Biochemist: What surface does this antibody Fv cover on its target, an SH3 beta-barrel fold-containing protein from Bacteroides?

The target sequence is: MKKNFRHDVMSLAHRIFSLAQMSWSIALKKAWLIVKLITKMHKGVASFQYQKTDGSIRSAQGTLLKSITDLLVNGNGKSNDKTVAYFDIEKQAFRCFKIENILTIA

The starting design is: VH: QVQLQESGPGLVKPSETLSLTCTVSGGSISGYSWSWIRQPPGKGLEWIGYILSPELIRYNPSLKSRVTISVDTSKKQFSLKLSSVTAADTAVYYCARKDVRREIRGLDIWGQGTMVTVSS VL: QSALTQPASVSGSPGQSITISCTGTSSNIGSDNSVSWYQQHPGKAPKFMIYDVSKRPSGVSNRFSGSKSGNTASLTISGLQAEDEADYYCSSRSSSGNLAFGGGTKLTVL

Computed backbone of the complex, before any changes:
């Protein structure tokens, strides 16, 4: 049975809402941004911003192209329930950020 | 003991295409990015471009309109083509490796370089 | 903007310490810790000396050290030896992923 985007977004929004103590409307907006970002990164390079744990803002270009993820050994840089992983074009390495910390997508 | 070796014509006529190949021996091509760098006689190093995958290539903006980098994984080779050359393209051309998998963020292995002269 | 500025030359006597600077912008050296340094003897390919601002590859003497402050990276060579006479290049990656080299510094050991 295939999940649709709406179900994945709602599940993610509930997770963000429970983790980060923000309004439901903001959690839902962030969930949509995450789904859109991951979709874009599987197709190419995306530009986006997130807040780092030190409070500063990272403006990143990142990708999840298969030809790039195949550079990894044993699943390094995989996303999980609480983070998004991506290959950072500037850092030339995998980085990750907490799902609630997404700010914008270009 | 990974080694890189540049090969191609040492003399190219103006307006023609410079074509070079870098051959990788003693190691894998997977897990690395591959760069082309040049150095005109008596001058500094200039980055030309690098390839991470066929879908992710970066070029020096000053050369972007004339340069193509490609890879042949079965032959362990990557190539540089530079079109419409002039005397200003006379240089030693190097290929170099970056270890993406180990996150060593510098060019850790270089070829010996090959001199290309653009002259009529 | 993408250019990295190095002094054209520096000199020192055997046993002394010298520092080579590499000045960029907030969009390259200031934004990331991907600075690397290369040593080039005449007629030879560049040799990988420092990466990630201050890390040494295996086989590089601990006389070579790197640092960064703001938009300026530095290579320090202590206990100068005659074989250190060479050209030195810094390199950094911009936020767009483009690579740049400094103009190079000729080190003379007197």
């Amino acid at each position: 049975m295939k999940k649709n985007f709406r179900h994945d977004v709602m599940s993610l929004a509930h997770r963000i809402f429970s983790l980060a103590q923000m309004s439901w409307s903001i959690a839902l907006k962030k969930a949509w941004l995450i789904v859109k970002l991951i979709t874009k990164m599987h197709k190419g390079v995306a530009s986006f911003q997130y807040q780092k744990t030190d409070g500063s803002i990272r403006s990143a270009q990142g990708t999840l192209l298969k030809s790039i993820t195949d550079l990894l050994v044993n699943g390094n840089g995989k996303s999980n329930d609480k983070t998004v992983a991506y290959f950072d074009i500037e850092k030339q390495a995998f980085r990750c950020f907490k799902i609630e910390n997404i700010l914008t997508i270009a | 003991q990974v080694q890189l070796q540049e090969s191609g014509p040492g003399l190219v006529k103006p307006s023609e295409t410079l074509s070079l190949t870098c051959t990788v021996s003693g190691g894998s091509i997977s897990g690395y990015s591959w760069s082309w760098i040049r150095q005109p006689p008596g001058k500094g190093l200039e980055w030309i471009g690098y390839i991470l995958s066929p879908e992710l290539i970066r070029y020096n903006p000053s050369l972007k309109s004339r340069v193509t980098i490609s890879v042949d994984t079965s032959k362990k080779q990557f190539s540089l083509k530079l079109s419409s050359v002039t005397a200003a393209d006379t240089a030693v051309y190097y290929c170099a490796r970056k270890d993406v998998r180990r996150e060593i963020r510098g060019l850790d292995i270089w070829g010996q370089g090959t001199m290309v002269t653009v002259s009529s | 903007q993408s250019a990295l500025t190095q002094p054209a030359s520096v000199s020192g006597s055997p046993g002394q310490s010298i520092t080579i600077s590499c000045t960029g912008t907030s969009s390259n050296i200031g934004s990331d810790n991907s600075v690397s340094w290369y040593q080039q003897h005449p007629g030879k390919a560049p040799k990988f000396m420092i990466y990630d601002v201050s890390k040494r590859p295996s086989g590089v003497s601990n006389r070579f050290s790197g640092s960064k402050s703001g938009n300026t990276a530095s290579l320090t060579i202590s206990g100068l030896q005659a074989e250190d006479e060479a050209d030195y290049y810094c390199s950094s990656r911009s936020s767009s992923g483009n690579l740049a080299f400094g103009g190079g510094t000729k080190l003379t050991v007197l």

Structural biologist: It covers a largely hydrophobic patch around L65, I68, L71, F87 and I89, and a more polar stretch from E90 to R95. All structures and binding effects here are computed, not measured. Numbering is sequential along each chain, and residues without a heavy-chain or light-chain label are the target's.

Biochemist: The first step is heavy-chain G31M + light-chain S95H. The glycine grazes L71, and the serine grazes Q61 and E90. What happens?

Structural biologist: The result is a poorer predicted binder, so the start remains the running best. The methionine rests on L71, and the histidine hydrogen-bonds to E90 and, through its backbone, to Q61. Heavy-chain E103 loses A93, but with so much gained, the contacts don't readily explain the decline.

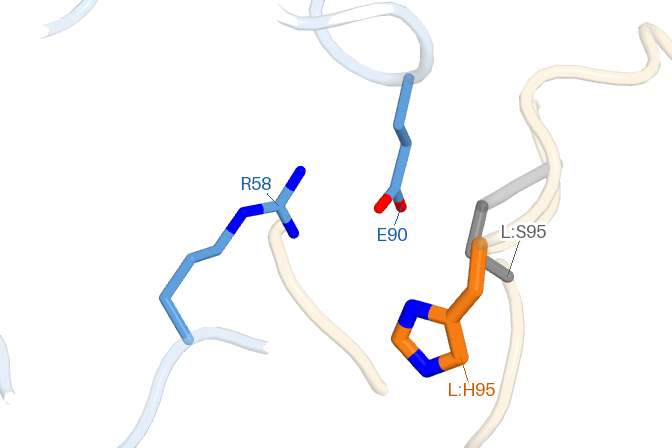
Light-chain S95H is shown near R58 and E90, with the old side chain gray, the new one orange and target residues blue. In every panel, a dashed line is a polar contact in that particular model; the discussion ignores those that don't recur across predictions.

Biochemist: What about heavy-chain L56Q? That leucine lies against I68 and I89.

Structural biologist: It is predicted to bind far more weakly and is dropped. No reliable bound arrangement emerges. A polar amide is probably a bad partner for two isoleucines, which offer it no side-chain hydrogen bonds in exchange for the water it sheds.

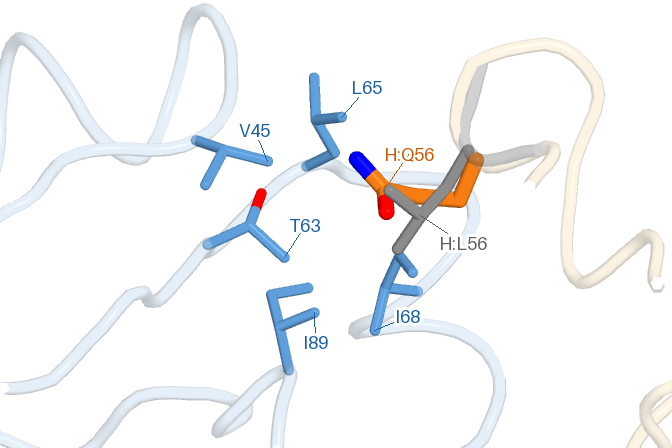
Heavy-chain L56Q is shown with V45, T63, L65, I68 and I89.

Biochemist: In heavy-chain E55G + R105A, the glutamate touches L65 and hydrogen-bonds to S67, while the arginine sits near the similarly charged R95. How does the pair fare?

Structural biologist: It makes a much poorer predicted binder, and neither substitution is kept. The complex is too uncertain to read contacts from. Losing the S67 bond and loosening CDR-H2 with a glycine could be responsible, though this step cannot separate the two changes.

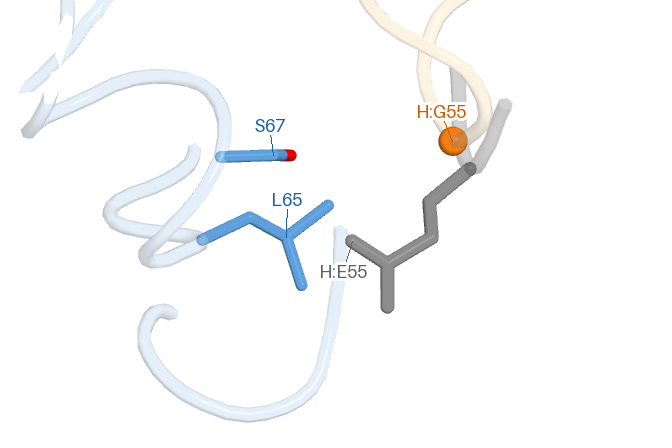
Heavy-chain E55G appears beside L65 and S67.

Biochemist: And light-chain D32E? The aspartate forms a salt bridge with K91 and also lies against the acidic E90.

Structural biologist: Predicted binding is far weaker, so the aspartate stays. The antibody cannot be placed with confidence. Since the charge is unchanged, I suspect reach: an extra methylene may crowd the site or push the carboxylate toward E90.

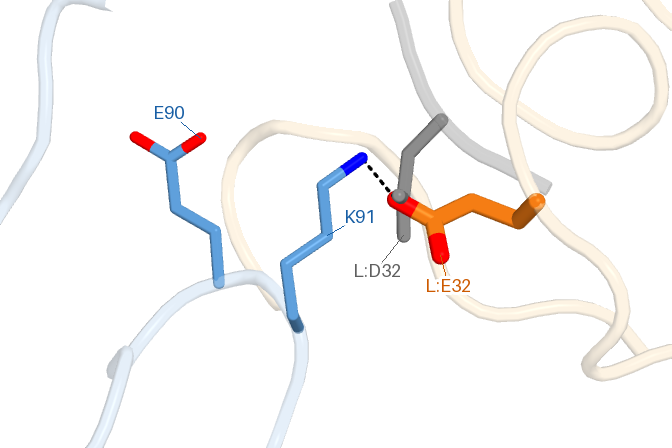
Light-chain D32E is drawn with E90 and K91.

Biochemist: Heavy-chain E55W + V100T replaces the glutamate on L65 and S67, and a CDR-H3 valine on F87. What follows?

Structural biologist: This design is predicted to bind much more weakly and is set aside, with no dependable geometry to inspect. Tryptophan adds bulk and removes the carboxylate that served S67, while threonine brings a hydroxyl to an aromatic surface. Either could be costly.

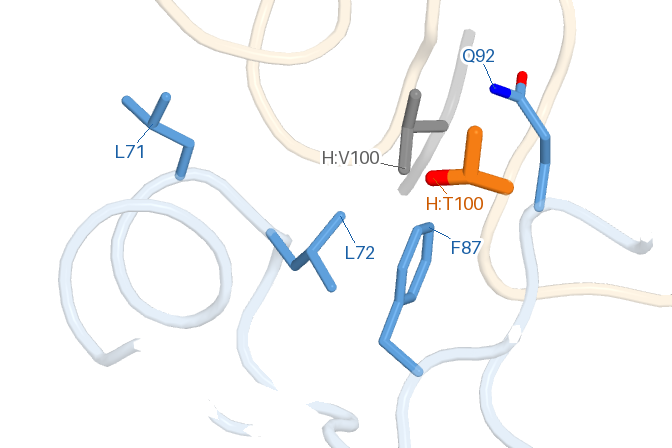
Heavy-chain V100T is shown among L71, L72, F87 and Q92.

Biochemist: What does heavy-chain K98N do? The lysine leans on Q92.

Structural biologist: It gives a better predicted binder, which becomes the running best. The asparagine only brushes Q92, so new contacts don't account for the gain. Perhaps a short, neutral, polar residue is easier to bury here than a long, charged one.

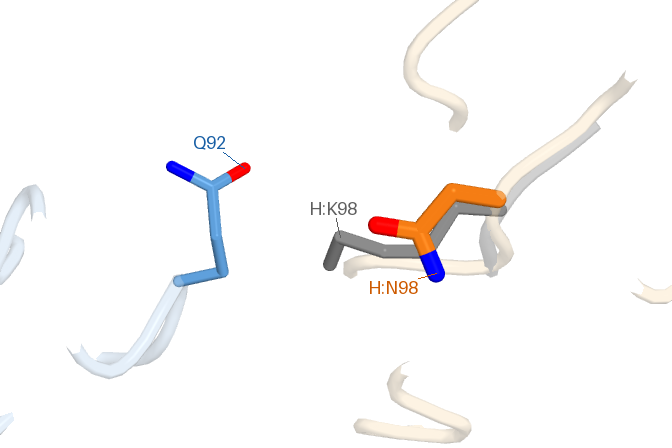
Heavy-chain K98N appears next to Q92.

Biochemist: On that background comes heavy-chain S53R + L56P. The serine hydrogen-bonds to S67, and the leucine meets I68 and I89. What is the outcome?

Structural biologist: Binding is predicted to be far weaker, and the running best stands. There is no trustworthy placement on the target. Arginine may be too large for the serine's niche, and proline may distort CDR-H2 while giving up the leucine's hydrophobic reach.

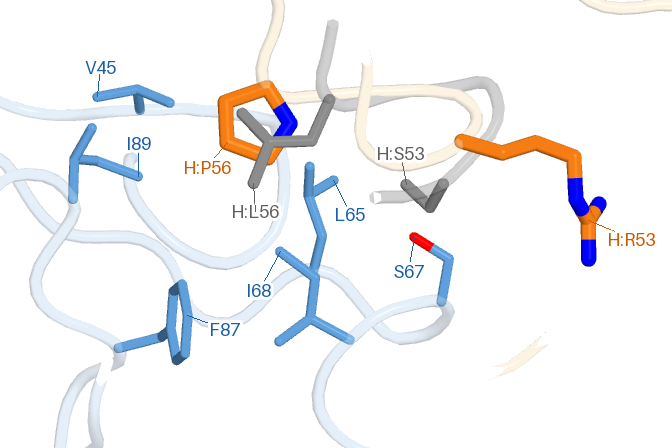
Heavy-chain S53R + L56P is drawn with V45, L65, S67, I68, F87 and I89.

Biochemist: How about heavy-chain R58Y + light-chain R93Y? The first arginine skims V45 and I89, and the second rests against E90 and Q92.

Structural biologist: Together they are predicted to bind more tightly, and both carry forward. Heavy-chain Y58 settles on I89, while light-chain Y93 keeps the Q92 contact. Heavy-chain L56 trades I89 for V45, and heavy-chain Y50 closes against Q92. An aromatic ring plausibly suits I89 better than a charged group does, but neither tyrosine can be credited alone.

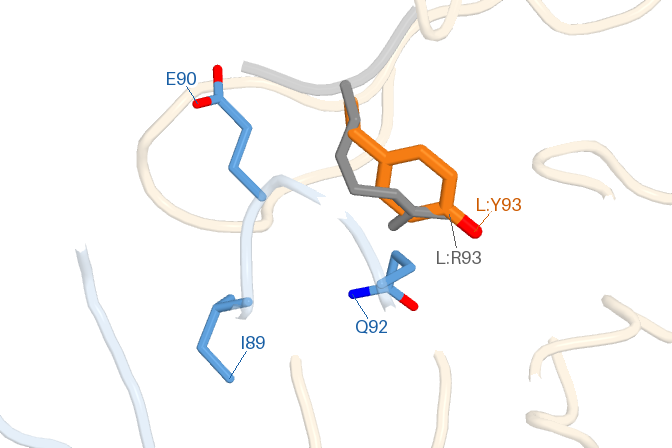
Light-chain R93Y is shown with I89, E90 and Q92.

Biochemist: Light-chain N98T changes a CDR-L3 residue with no lasting target contact. What is the effect?

Structural biologist: Predicted binding is about unchanged, and the substitution is not adopted. The threonine doesn't engage the target either, which probably explains the indifference. Heavy-chain Y50 loses its packing against Q92, and heavy-chain R105 against K91, at no evident cost.

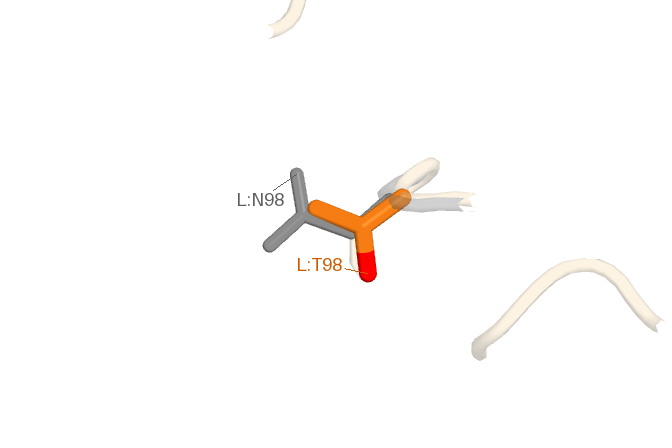
Light-chain N98T is shown with no target residue near enough to draw.

Biochemist: And heavy-chain V100Y? In the running best, the valine contacts L72 and F87.

Structural biologist: That is a poorer predicted binder, so valine remains. Tyrosine keeps F87 but loses L72, and in CDR-H2, heavy-chain S53 and heavy-chain L56 lose their packing against S67 and I68, respectively. The large ring may nudge the neighbouring loop out of place.

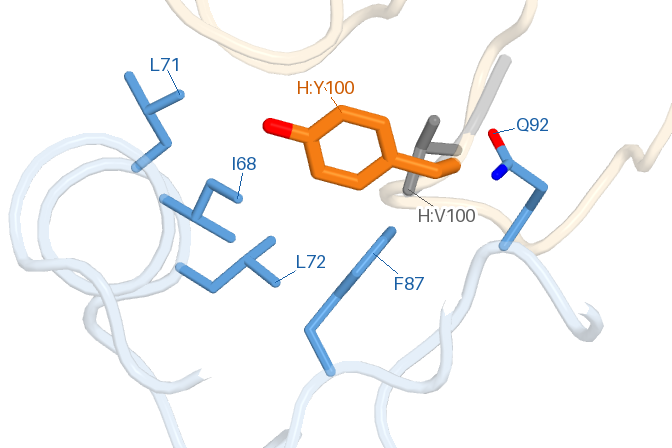
Heavy-chain V100Y appears among I68, L71, L72, F87 and Q92.

Biochemist: In heavy-chain L56I + light-chain S27N, the leucine sits on V45 and I68, and the serine just reaches E90. How does that compare?

Structural biologist: It is predicted to bind more weakly and is discarded. The isoleucine retains both partners and adds T63 and L65, while the asparagine still only grazes E90. Heavy-chain R105 moves near the positive R95, which might hurt, but the contacts offer no clear explanation.

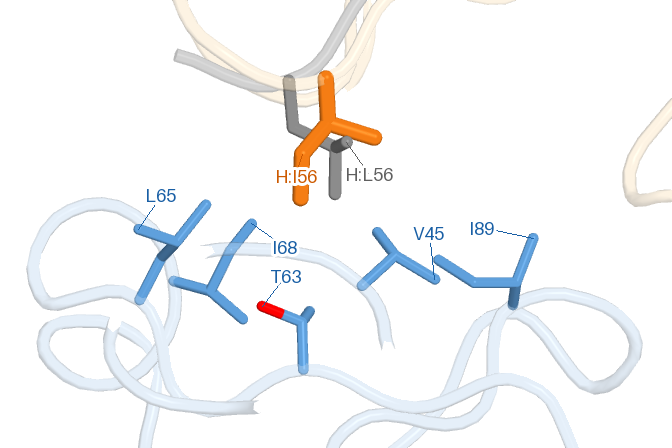
Heavy-chain L56I is drawn with V45, T63, L65, I68 and I89.

Biochemist: Consider heavy-chain L52F + E103D. The leucine touches L72 and F87, and the glutamate lies on A93 and forms a salt bridge with R95.

Structural biologist: Predicted binding weakens, so both old residues stay. The phenylalanine contacts I68 and F87, but the aspartate holds neither A93 nor R95. It seems too short to make the salt bridge, although the bulkier ring may share the blame.

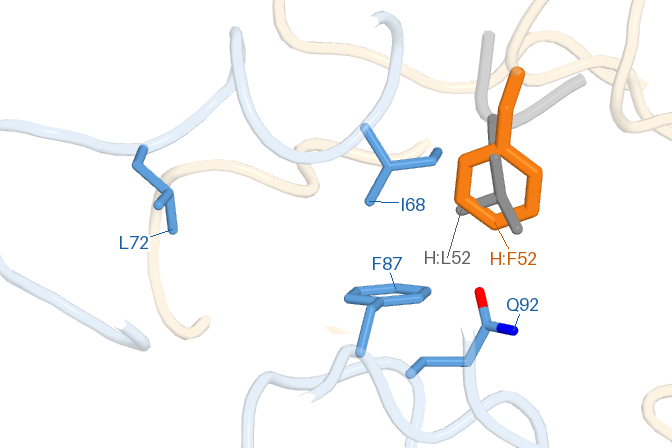
Heavy-chain L52F is shown beside I68, L72, F87 and Q92.

Biochemist: What comes of heavy-chain S33N + Y58P? The serine lightly touches Q92, and the tyrosine covers I89.

Structural biologist: A far poorer predicted binder results, leaving the running best in place. The asparagine gains a hydrogen bond to Q92, but the proline lets go of I89, and other CDR-H2 residues lose packing, including against S67 and I68. Proline may be deforming that segment, though its effect isn't isolated.

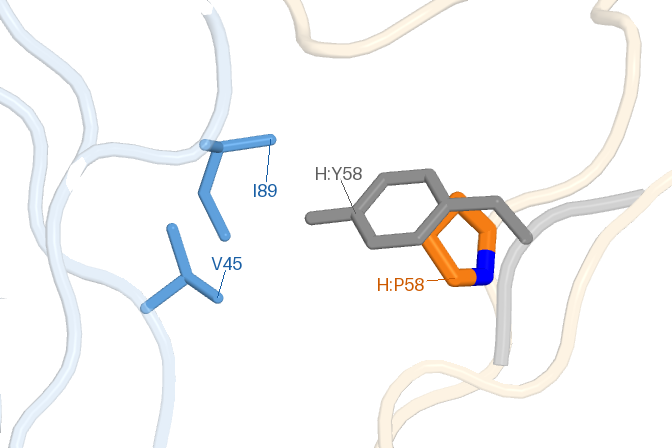
Heavy-chain Y58P appears with V45 and I89.

Biochemist: Next is heavy-chain I104L + R105A. The isoleucine has no persistent target contact, while the arginine presses against Q92 and the positive K91. What changes?

Structural biologist: The design is predicted to bind more tightly and becomes the running best. The leucine stays off the target, and the alanine keeps Q92 while leaving K91. Heavy-chain N98 now hydrogen-bonds to Q92, and light-chain D32 gains a salt bridge with K52. Relief of charge repulsion is a likely reason, though the leucine may help shape the loop. This also points to heavy-chain E55G as the trouble in the earlier pairing with this alanine, albeit on a different background.

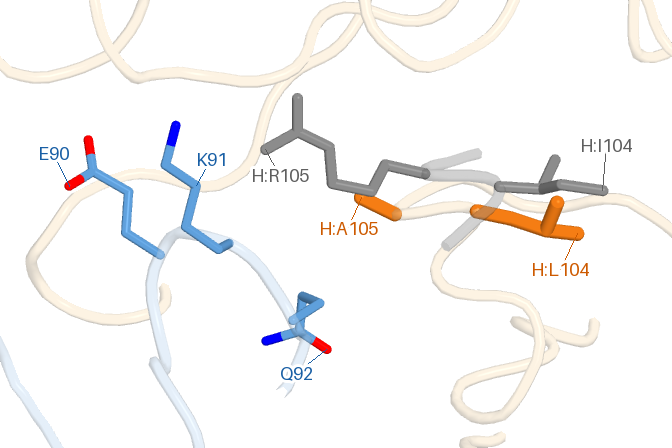
Heavy-chain I104L + R105A is drawn with E90, K91 and Q92.

Biochemist: What about heavy-chain Y32F + N98I? The tyrosine skims L71, and the asparagine makes that bond to Q92.

Structural biologist: The pair is predicted to bind much more weakly, and neither is retained. Neither new residue holds the target steadily, and heavy-chain Y58 slips off I89. Isoleucine's side chain cannot hydrogen-bond to Q92, so this position may need polarity as well as modest size, but the missing tyrosine hydroxyl could matter too.

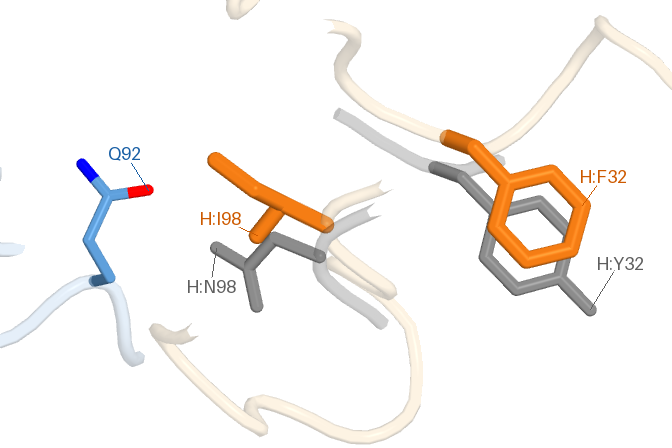
Heavy-chain Y32F + N98I is shown with Q92.

Biochemist: In heavy-chain R101K + light-chain D32S, the arginine grazes L71. The aspartate forms salt bridges with K52 and R58, lies against R58 and K91, and hydrogen-bonds to K91 through its backbone. How does this step fare?

Structural biologist: Predicted binding is much the same, so the running best is kept. The lysine brushes L71 and L72. The serine gives up the salt bridges but hydrogen-bonds to R58 and preserves the backbone bond to K91, which may be enough to compensate.

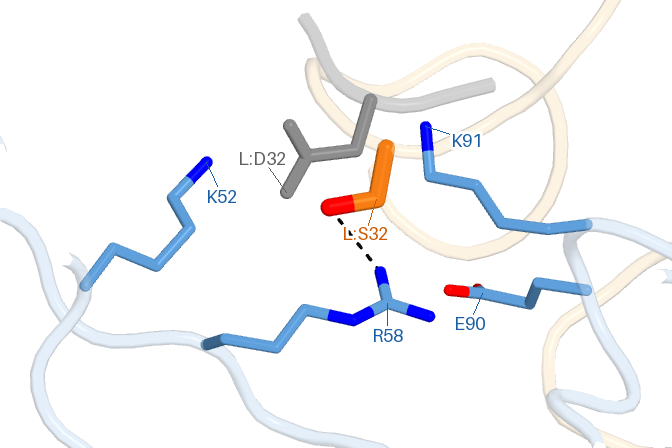
Light-chain D32S appears among K52, R58, E90 and K91.

Biochemist: Which design is best overall?

Structural biologist: It carries heavy-chain R58Y + K98N + I104L + R105A and light-chain R93Y. It is a far better predicted binder than the start, with moderate confidence in the modelled interface.

Its sequence is: VH: QVQLQESGPGLVKPSETLSLTCTVSGGSISGYSWSWIRQPPGKGLEWIGYILSPELIYYNPSLKSRVTISVDTSKKQFSLKLSSVTAADTAVYYCARNDVRRELAGLDIWGQGTMVTVSS VL: QSALTQPASVSGSPGQSITISCTGTSSNIGSDNSVSWYQQHPGKAPKFMIYDVSKRPSGVSNRFSGSKSGNTASLTISGLQAEDEADYYCSSYSSSGNLAFGGGTKLTVL

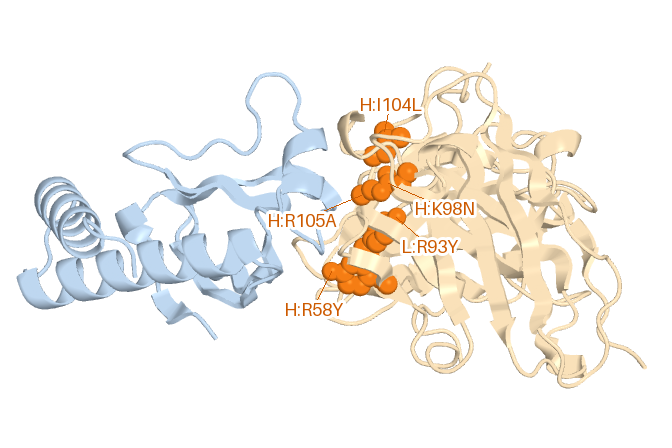
The whole final complex is shown with the target pale blue, the binder pale orange and side chains that differ from the start as orange spheres.

Biochemist: So what does this target want from a binder?

Structural biologist: Over the hydrophobic patch, the predictions favor well-fitted aliphatic side chains: heavy-chain L52 on I68 and F87, heavy-chain L56 on V45, L65 and I68, and heavy-chain V100 on L71 and F87. The ring of heavy-chain Y58 covers I89, while heavy-chain S53 and heavy-chain E55 supply hydrogen bonds to S67.

Around Q92 they favor neutral residues over long, positive ones, with hydrogen bonds from heavy-chain Y50 and heavy-chain N98, and packing from heavy-chain A105 and light-chain Y93. Heavy-chain E103 seems to need its full length to reach R95. Light-chain position 32, facing K52, R58 and K91, appears to prefer a short polar side chain, not necessarily a charged one.

The predictions disfavor glutamine at heavy-chain 56, tyrosine at heavy-chain 100 and glutamate at light-chain 32. Less certainly, because the evidence comes from paired substitutions, they also argue against prolines in CDR-H2, replacing heavy-chain E55, and a hydrophobic residue at heavy-chain 98.